# Designing a minibinder against the IrrE N-terminal-like domain-containing protein

The most distinctive feature of this site is an exposed tryptophan on a β-strand: a broad, flat aromatic surface with acidic residues to one side and arginines to the other. It belongs to the IrrE N-terminal-like domain-containing protein from Bifidobacterium, and the binder is an 83-residue helical minibinder. Structures and outcomes alike are computed from predicted complexes judged at their interface; none is measured.

Target sequence: MTDRILPITPSMTYGQMRTAVSQNTDIWVYSRHLPDPRMGCYDEDTQTIAIDIDLKYVQKRCTLVHELMHWKHGDQSCPGIASSKTERRARKDTALYLIDPMEYATLEGMYEGNKYKIASELNLTVQVVEDYMRILRDLC

Starting binder sequence: NISEEELAKKLREFIEEYRDKFSPEIVEGMEKILKIFEKTGDEQLYAMISGLLFDPENESERVEAGRKFVEHSLRYLKRVARQ

The tryptophan is the target's W28. In the starting model, the binder's M48 (helix 3) and its K68 and F69 (helix 5) pack against it. On the acidic side, binder residues R75 and R79 form salt bridges with the target's D26, D43 and D45, while H72 hydrogen-bonds to the backbone nearby. On the basic side, the binder's D55, in a loop, pairs with the target's R18 and hydrogen-bonds to S31, and Q44 reaches Y30 and R32. Each trial below changes one binder residue and is compared with the current lead.

## Trial 1: S73A

The model suggests that S73A leaves affinity for the target higher than before, so the mutation is carried forward. Position 73 is on helix 5, yet neither the serine nor the alanine holds a steady contact with the target. The contacts therefore don't explain the gain. Alanine generally favors helix, which may help the binder hold its shape.

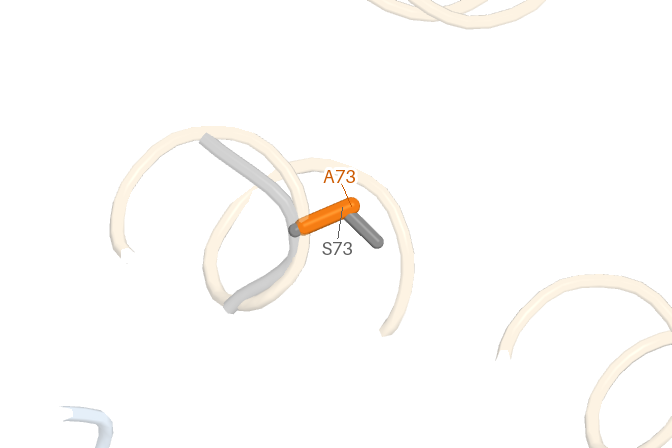
Close-up of S73A, with the old side chain in gray and the new one in orange; no target residue is close enough to be drawn in blue. These views use one predicted model apiece and draw its polar contacts as dashes; the text goes by what most predictions agree on, which may be fewer bonds.

## Trial 2: K68V

If K68V goes ahead, the current lead is expected to be by far the better binder, so lysine stays. From helix 5, the K68 side chain hydrogen-bonds to the target backbone at S22, T25 and I27 and packs on S22 and W28. With valine the prediction settles on no trustworthy arrangement, so there are no new contacts to read. Valine is short and nonpolar, and probably can't replace those hydrogen bonds.

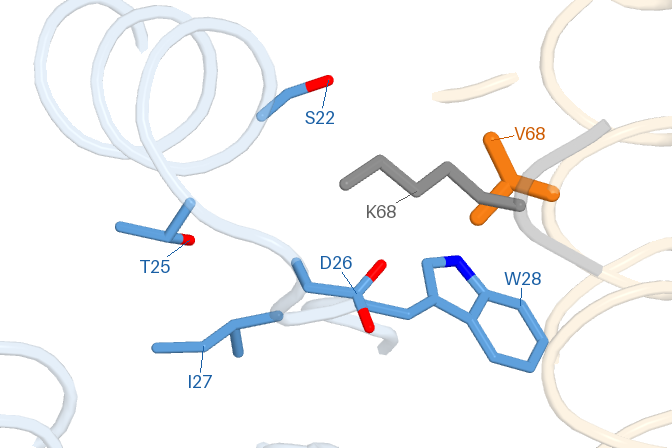
Close-up of K68V beside the target's S22, T25, D26, I27 and W28.

## Trial 3: D55E

The interface with the target after D55E is plausibly much less stable, and the mutation is dropped. Glutamate keeps the charge, the salt bridge with the target's R18 and the hydrogen bonds to S31, and even packs on Y30 and S31. Elsewhere, the binder's E57 loses its contacts with the target's Y14, R18 and Y57. The longer side chain may disturb its surroundings, though the contacts don't fully account for so large a drop.

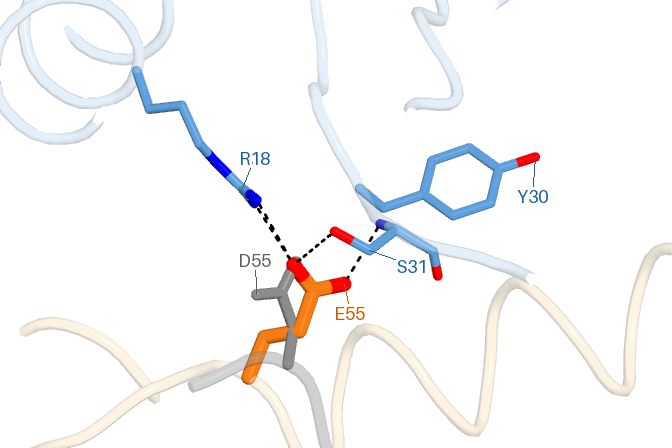
Close-up of D55E beside the target's R18, Y30 and S31.

## Trial 4: Q44E

Q44E in the binder is likely to make a better binder than the current lead, and it joins S73A in the design. On helix 3, glutamine hydrogen-bonds to the target's Y30 and R32; glutamate gives up Y30 but forms a salt bridge with R32. A negative charge facing an arginine is a plausible reason for the gain. D55 now also packs on S31, and E64 hydrogen-bonds to S22. E57 loses the same contacts as in the D55E trial, so that loss alone doesn't decide an outcome.

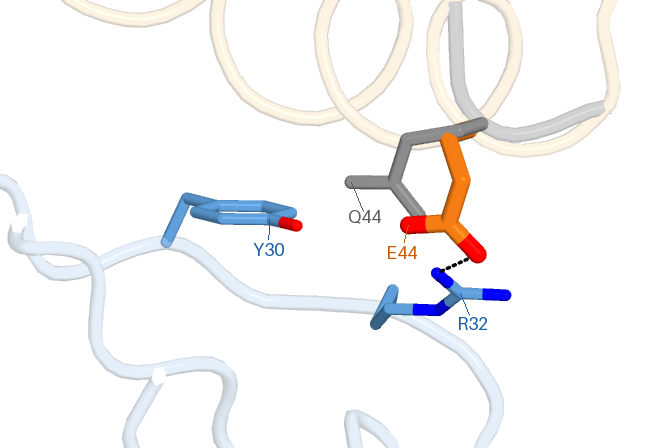
Close-up of Q44E beside the target's Y30 and R32.

## Trial 5: F69L

Under F69L, the predicted affinity of this binder moves sharply downward, and phenylalanine is kept. Both side chains, on helix 5, pack on the target's W28. Leucine is nonpolar too but has no aromatic ring, so it probably makes a poorer partner for the tryptophan. The neighboring K68 also loses its contacts with S22 and its hydrogen bond to the backbone of T25.

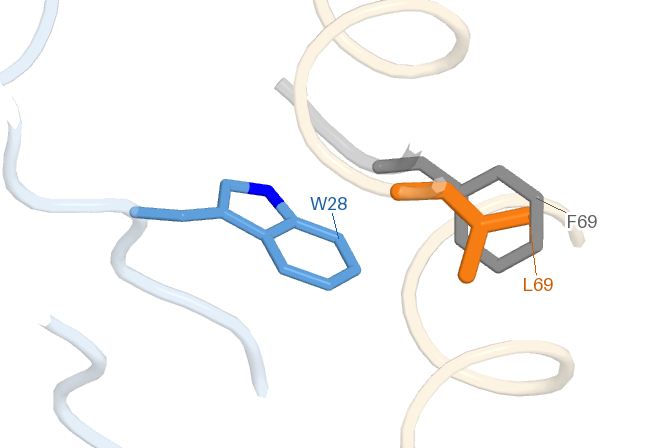
Close-up of F69L beside the target's W28.

## Trial 6: K68F

As long as K68F is included, the binder is expected to underperform the current lead, which stays unchanged. Phenylalanine packs on the target's S22, D26, I27 and W28, but lysine's hydrogen bonds to the backbone are gone. E57 regains Y14, R18 and Y57, while D55 no longer packs on S31 and E64 loses S22. Greater nonpolar contact apparently doesn't make up for the missing polar ones.

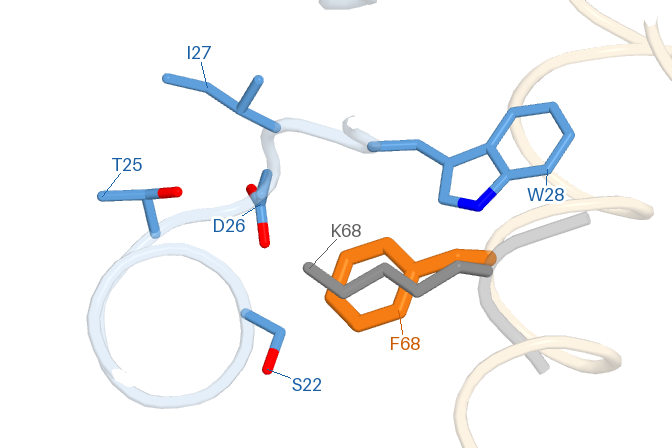
Close-up of K68F beside the target's S22, T25, D26, I27 and W28.

## Trial 7: K68Y

The model suggests that K68Y leaves affinity for the target far lower than before, and lysine stays again. Tyrosine offers an aromatic ring with a hydroxyl group, but the prediction finds no pose it can stand behind, so its contacts remain unknown. As with valine and phenylalanine, the change removes a positively charged side chain that can reach several backbone positions, which is the likeliest common cause.

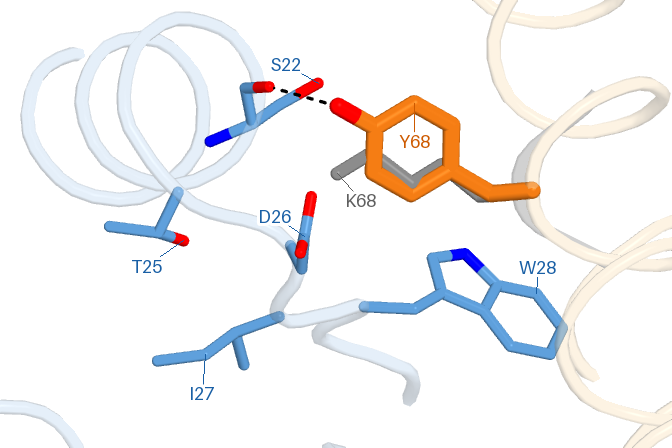
Close-up of K68Y beside the target's S22, T25, D26, I27 and W28.

## Trial 8: R75T

If R75T goes ahead, the current lead is predicted to remain the better binder, so arginine is retained. On helix 5, R75 forms a salt bridge with the target's D26, hydrogen-bonds to the backbone of T46 and packs on T46. Threonine keeps only the packing. H72 gains contact with T46, but E64 and K68 lose theirs with S22. The loss of positive charge beside an aspartate is a reasonable explanation.

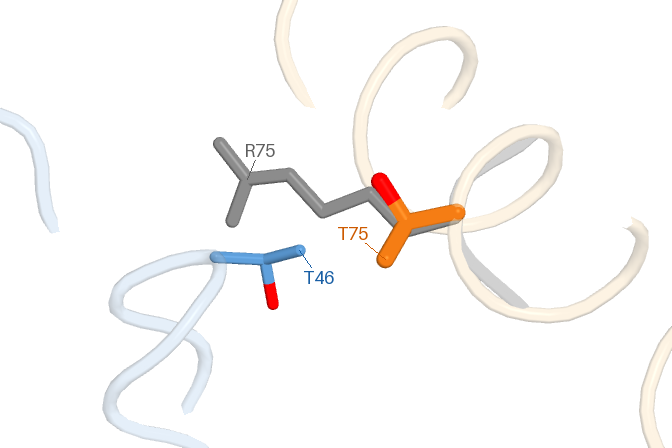
Close-up of R75T beside the target's T46, with the old binder laid onto the new pose.

## Trial 9: E64I

The interface with the target after E64I is plausibly less stable, and the lead carries on without it. In the lead, E64 on helix 5 hydrogen-bonds to the target's S22. Isoleucine, which has no polar group in its side chain, only grazes S22 and Q23. The lost hydrogen bond probably matters here.

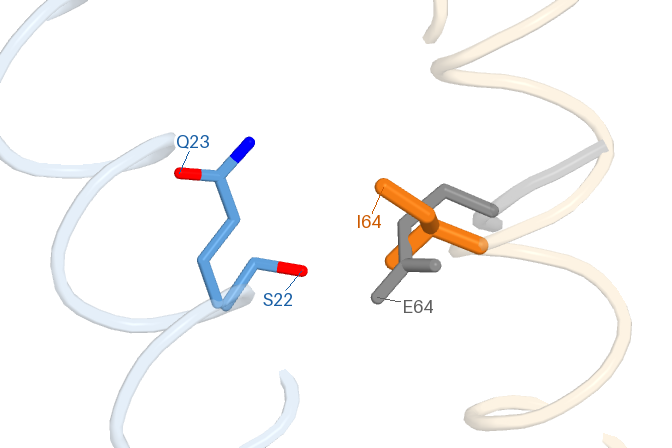
Close-up of E64I beside the target's S22 and Q23.

## Trial 10: R79E

R79E in the binder is likely to make a much poorer binder than the current lead, and it is rejected. Arginine, on helix 5, forms salt bridges with the target's D43 and D45. Glutamate reverses the charge and sits close to D45, like facing like. Repulsion in place of attraction is the natural inference.

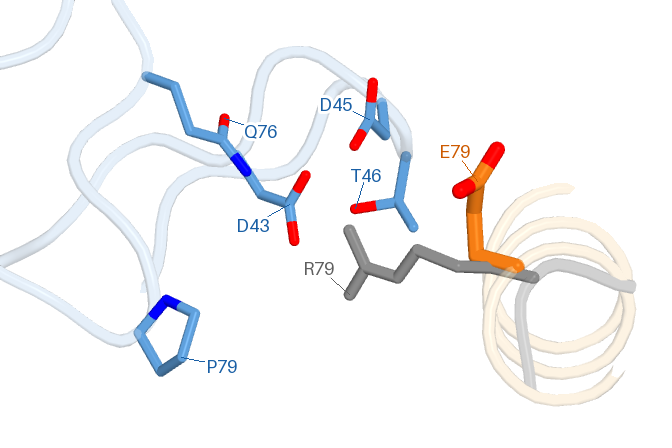
Close-up of R79E beside the target's D43, D45, T46, Q76 and P79.

## Trial 11: R75Y

Under R75Y, the predicted affinity of this binder moves strongly downward, leaving the lead as it was. Tyrosine packs on the target's D45 and T46, but the salt bridge with D26 and the hydrogen bond to the backbone of T46 disappear. M48 also loses Y30, and E64 and K68 lose S22. As with threonine, an uncharged side chain seems a weak answer to this acidic surface.

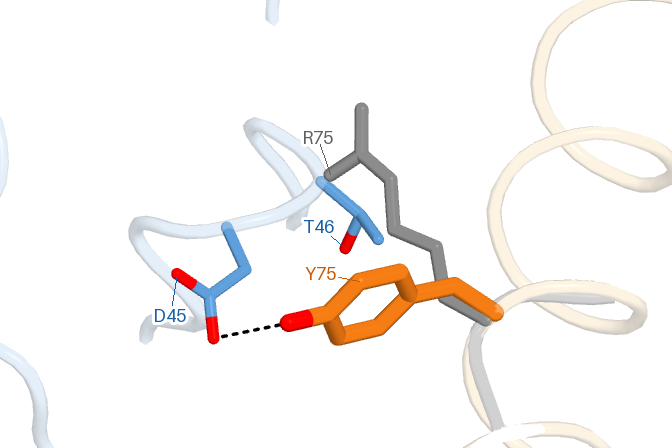
Close-up of R75Y beside the target's D45 and T46, with the old binder laid onto the new pose.

## Trial 12: E64R

As long as E64R is included, the binder is expected to fall far short of the current lead, so glutamate stays. Arginine packs on the target's S22 without the hydrogen bond that glutamate makes. Other contacts go too: M48 with Y30, D55's hydrogen bond to S31, and K68 with S22. Isoleucine also lacks that hydrogen bond, so its loss may contribute to both results.

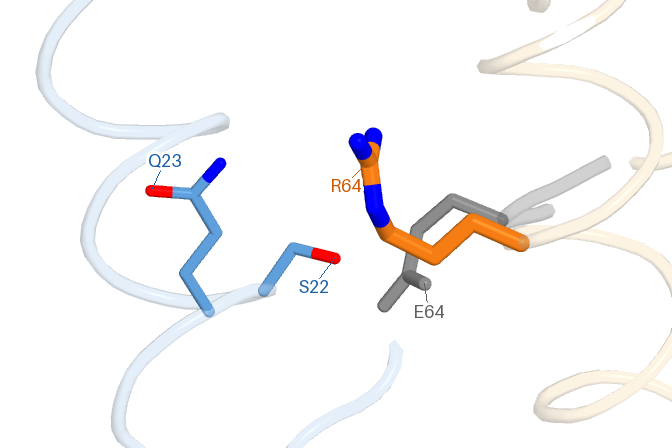
Close-up of E64R beside the target's S22 and Q23.

## Trial 13: H72F

The model suggests that H72F leaves affinity for the target much lower than before, and histidine remains. In the lead, H72 on helix 5 hydrogen-bonds to the backbone of the target's D26 and Q47 and packs on W28, Q47 and T48. With phenylalanine, no reliable pose emerges. A larger, nonpolar ring may not suit this polar, closely packed spot.

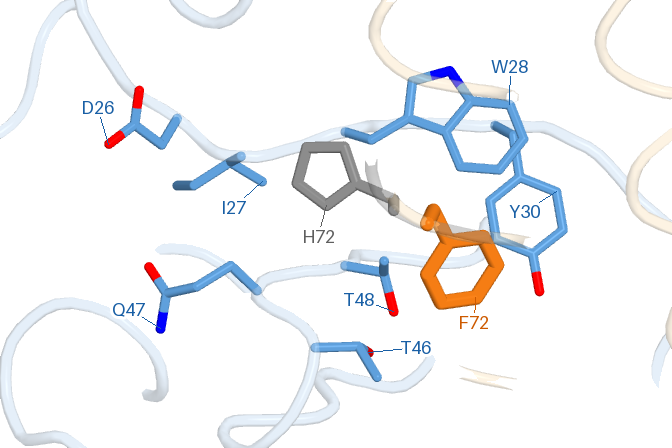
Close-up of H72F beside the target's D26, I27, W28, Y30, T46, Q47 and T48.

## Trial 14: G51K

If G51K goes ahead, the current lead is predicted to be the better binder by a wide margin, so glycine is kept. G51, on helix 3, lies lightly against the target's W28, Y30 and S31. The lysine version gives no dependable pose. A long, charged side chain probably has too little room where glycine had none.

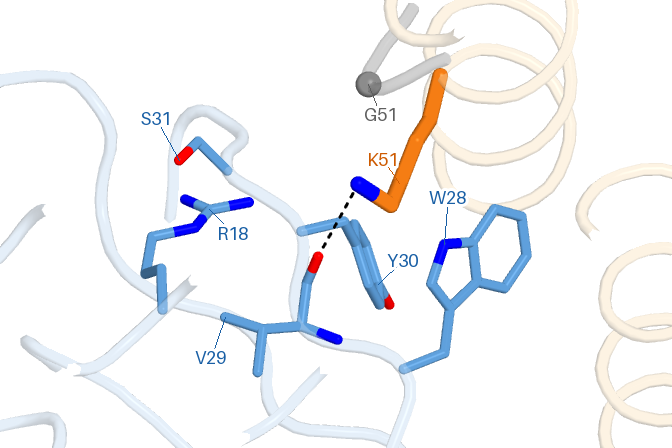
Close-up of G51K beside the target's R18, W28, V29, Y30 and S31.

## Trial 15: H72A

The interface with the target after H72A is plausibly more stable, and the mutation is carried forward with S73A and Q44E. Alanine gives up histidine's hydrogen bonds and only lightly touches W28, T46 and T48. Meanwhile, the binder's E57 packs on R18, N58 hydrogen-bonds to R18, and E61 hydrogen-bonds to S22. E64 and K68 lose contact with S22, and E71 no longer sits close to the like-charged D26. A small side chain may let the binder settle better, though the contacts don't prove it.

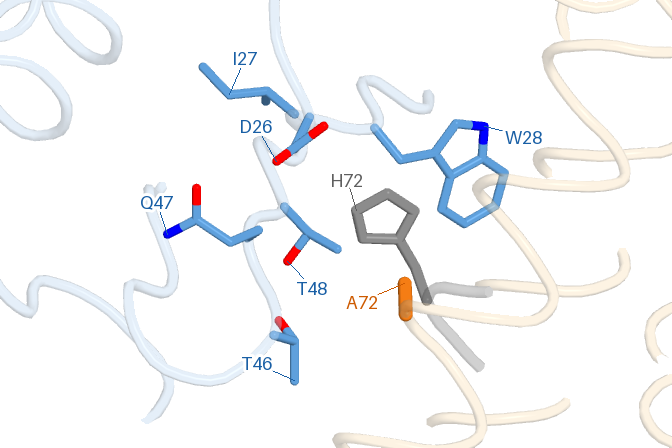
Close-up of H72A beside the target's D26, I27, W28, T46, Q47 and T48.

## Trial 16: R79L

R79L in the binder is likely to make a poorer binder than the current lead, and arginine stays. Leucine still packs on the target's D45 but can't form salt bridges with D43 and D45. New contacts from E57 to Y57 and from E61 to T19 don't appear to compensate. Together with R79E, this points to the positive charge as the useful feature.

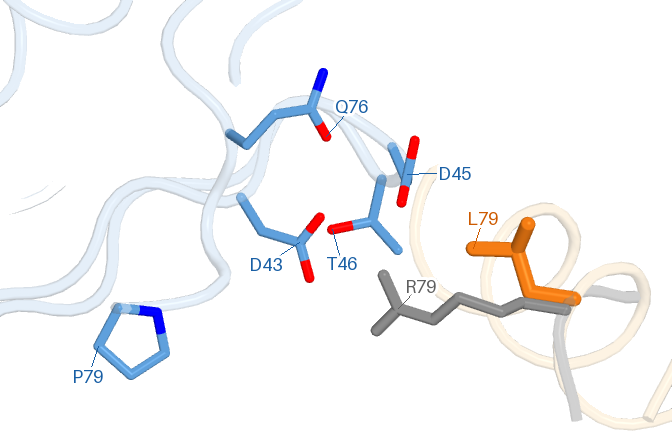
Close-up of R79L beside the target's D43, D45, T46, Q76 and P79.

## Trial 17: D55M

Under D55M, the predicted affinity of this binder moves downward, and the mutation is not adopted. Methionine holds no steady contact with the target, so the salt bridge with R18 and the hydrogen bonds to S31 vanish. E57 and N58 also lose R18, and E61 loses S22. An uncharged side chain probably can't do aspartate's work beside an arginine.

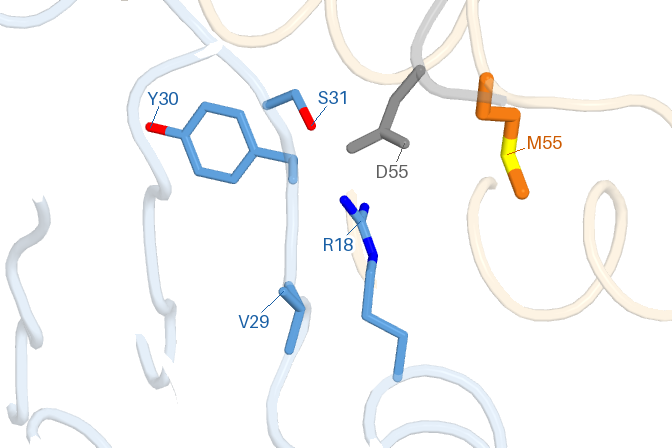
Close-up of D55M beside the target's R18, V29, Y30 and S31.

## The final design

The best design combines S73A, Q44E and H72A, and is predicted to be far better than the starting binder.

Final binder sequence: NISEEELAKKLREFIEEYRDKFSPEIVEGMEKILKIFEKTGDEELYAMISGLLFDPENESERVEAGRKFVEAALRYLKRVARQ

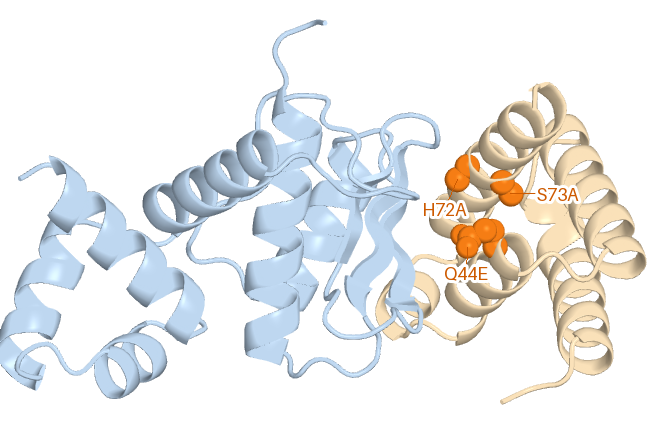
The whole final complex, with the target in pale blue, the binder in pale orange and the side chains that differ from the start as orange spheres.

## What this target wants from a binder

Around W28, the predictions favor an aromatic side chain at position 69 and a lysine at 68, whose hydrogen bonds to the target's backbone none of the three replacements matches. Glycine is the safer choice at 51, where lysine fares badly.

Facing D43 and D45, position 79 wants a positive charge: leucine is worse and glutamate much worse. Arginine also does best at 75, although its salt bridge with D26 is absent from the final model, so the reason is less certain there.

Facing R32 and R18, acidic side chains suit positions 44 and 55. At 55 the fit looks exacting, since even glutamate does poorly. Position 64 favors glutamate over isoleucine or arginine, but its hydrogen bond to S22 is missing from the final design, so that contact isn't essential.

At 72, small beats large: alanine helps and phenylalanine hurts. At 73, alanine helps without touching the target, a reminder that a gain need not come from a new contact. What to avoid is a negative charge facing the aspartates, bulk in tight places, and nonpolar contact bought at the price of well-placed polar ones.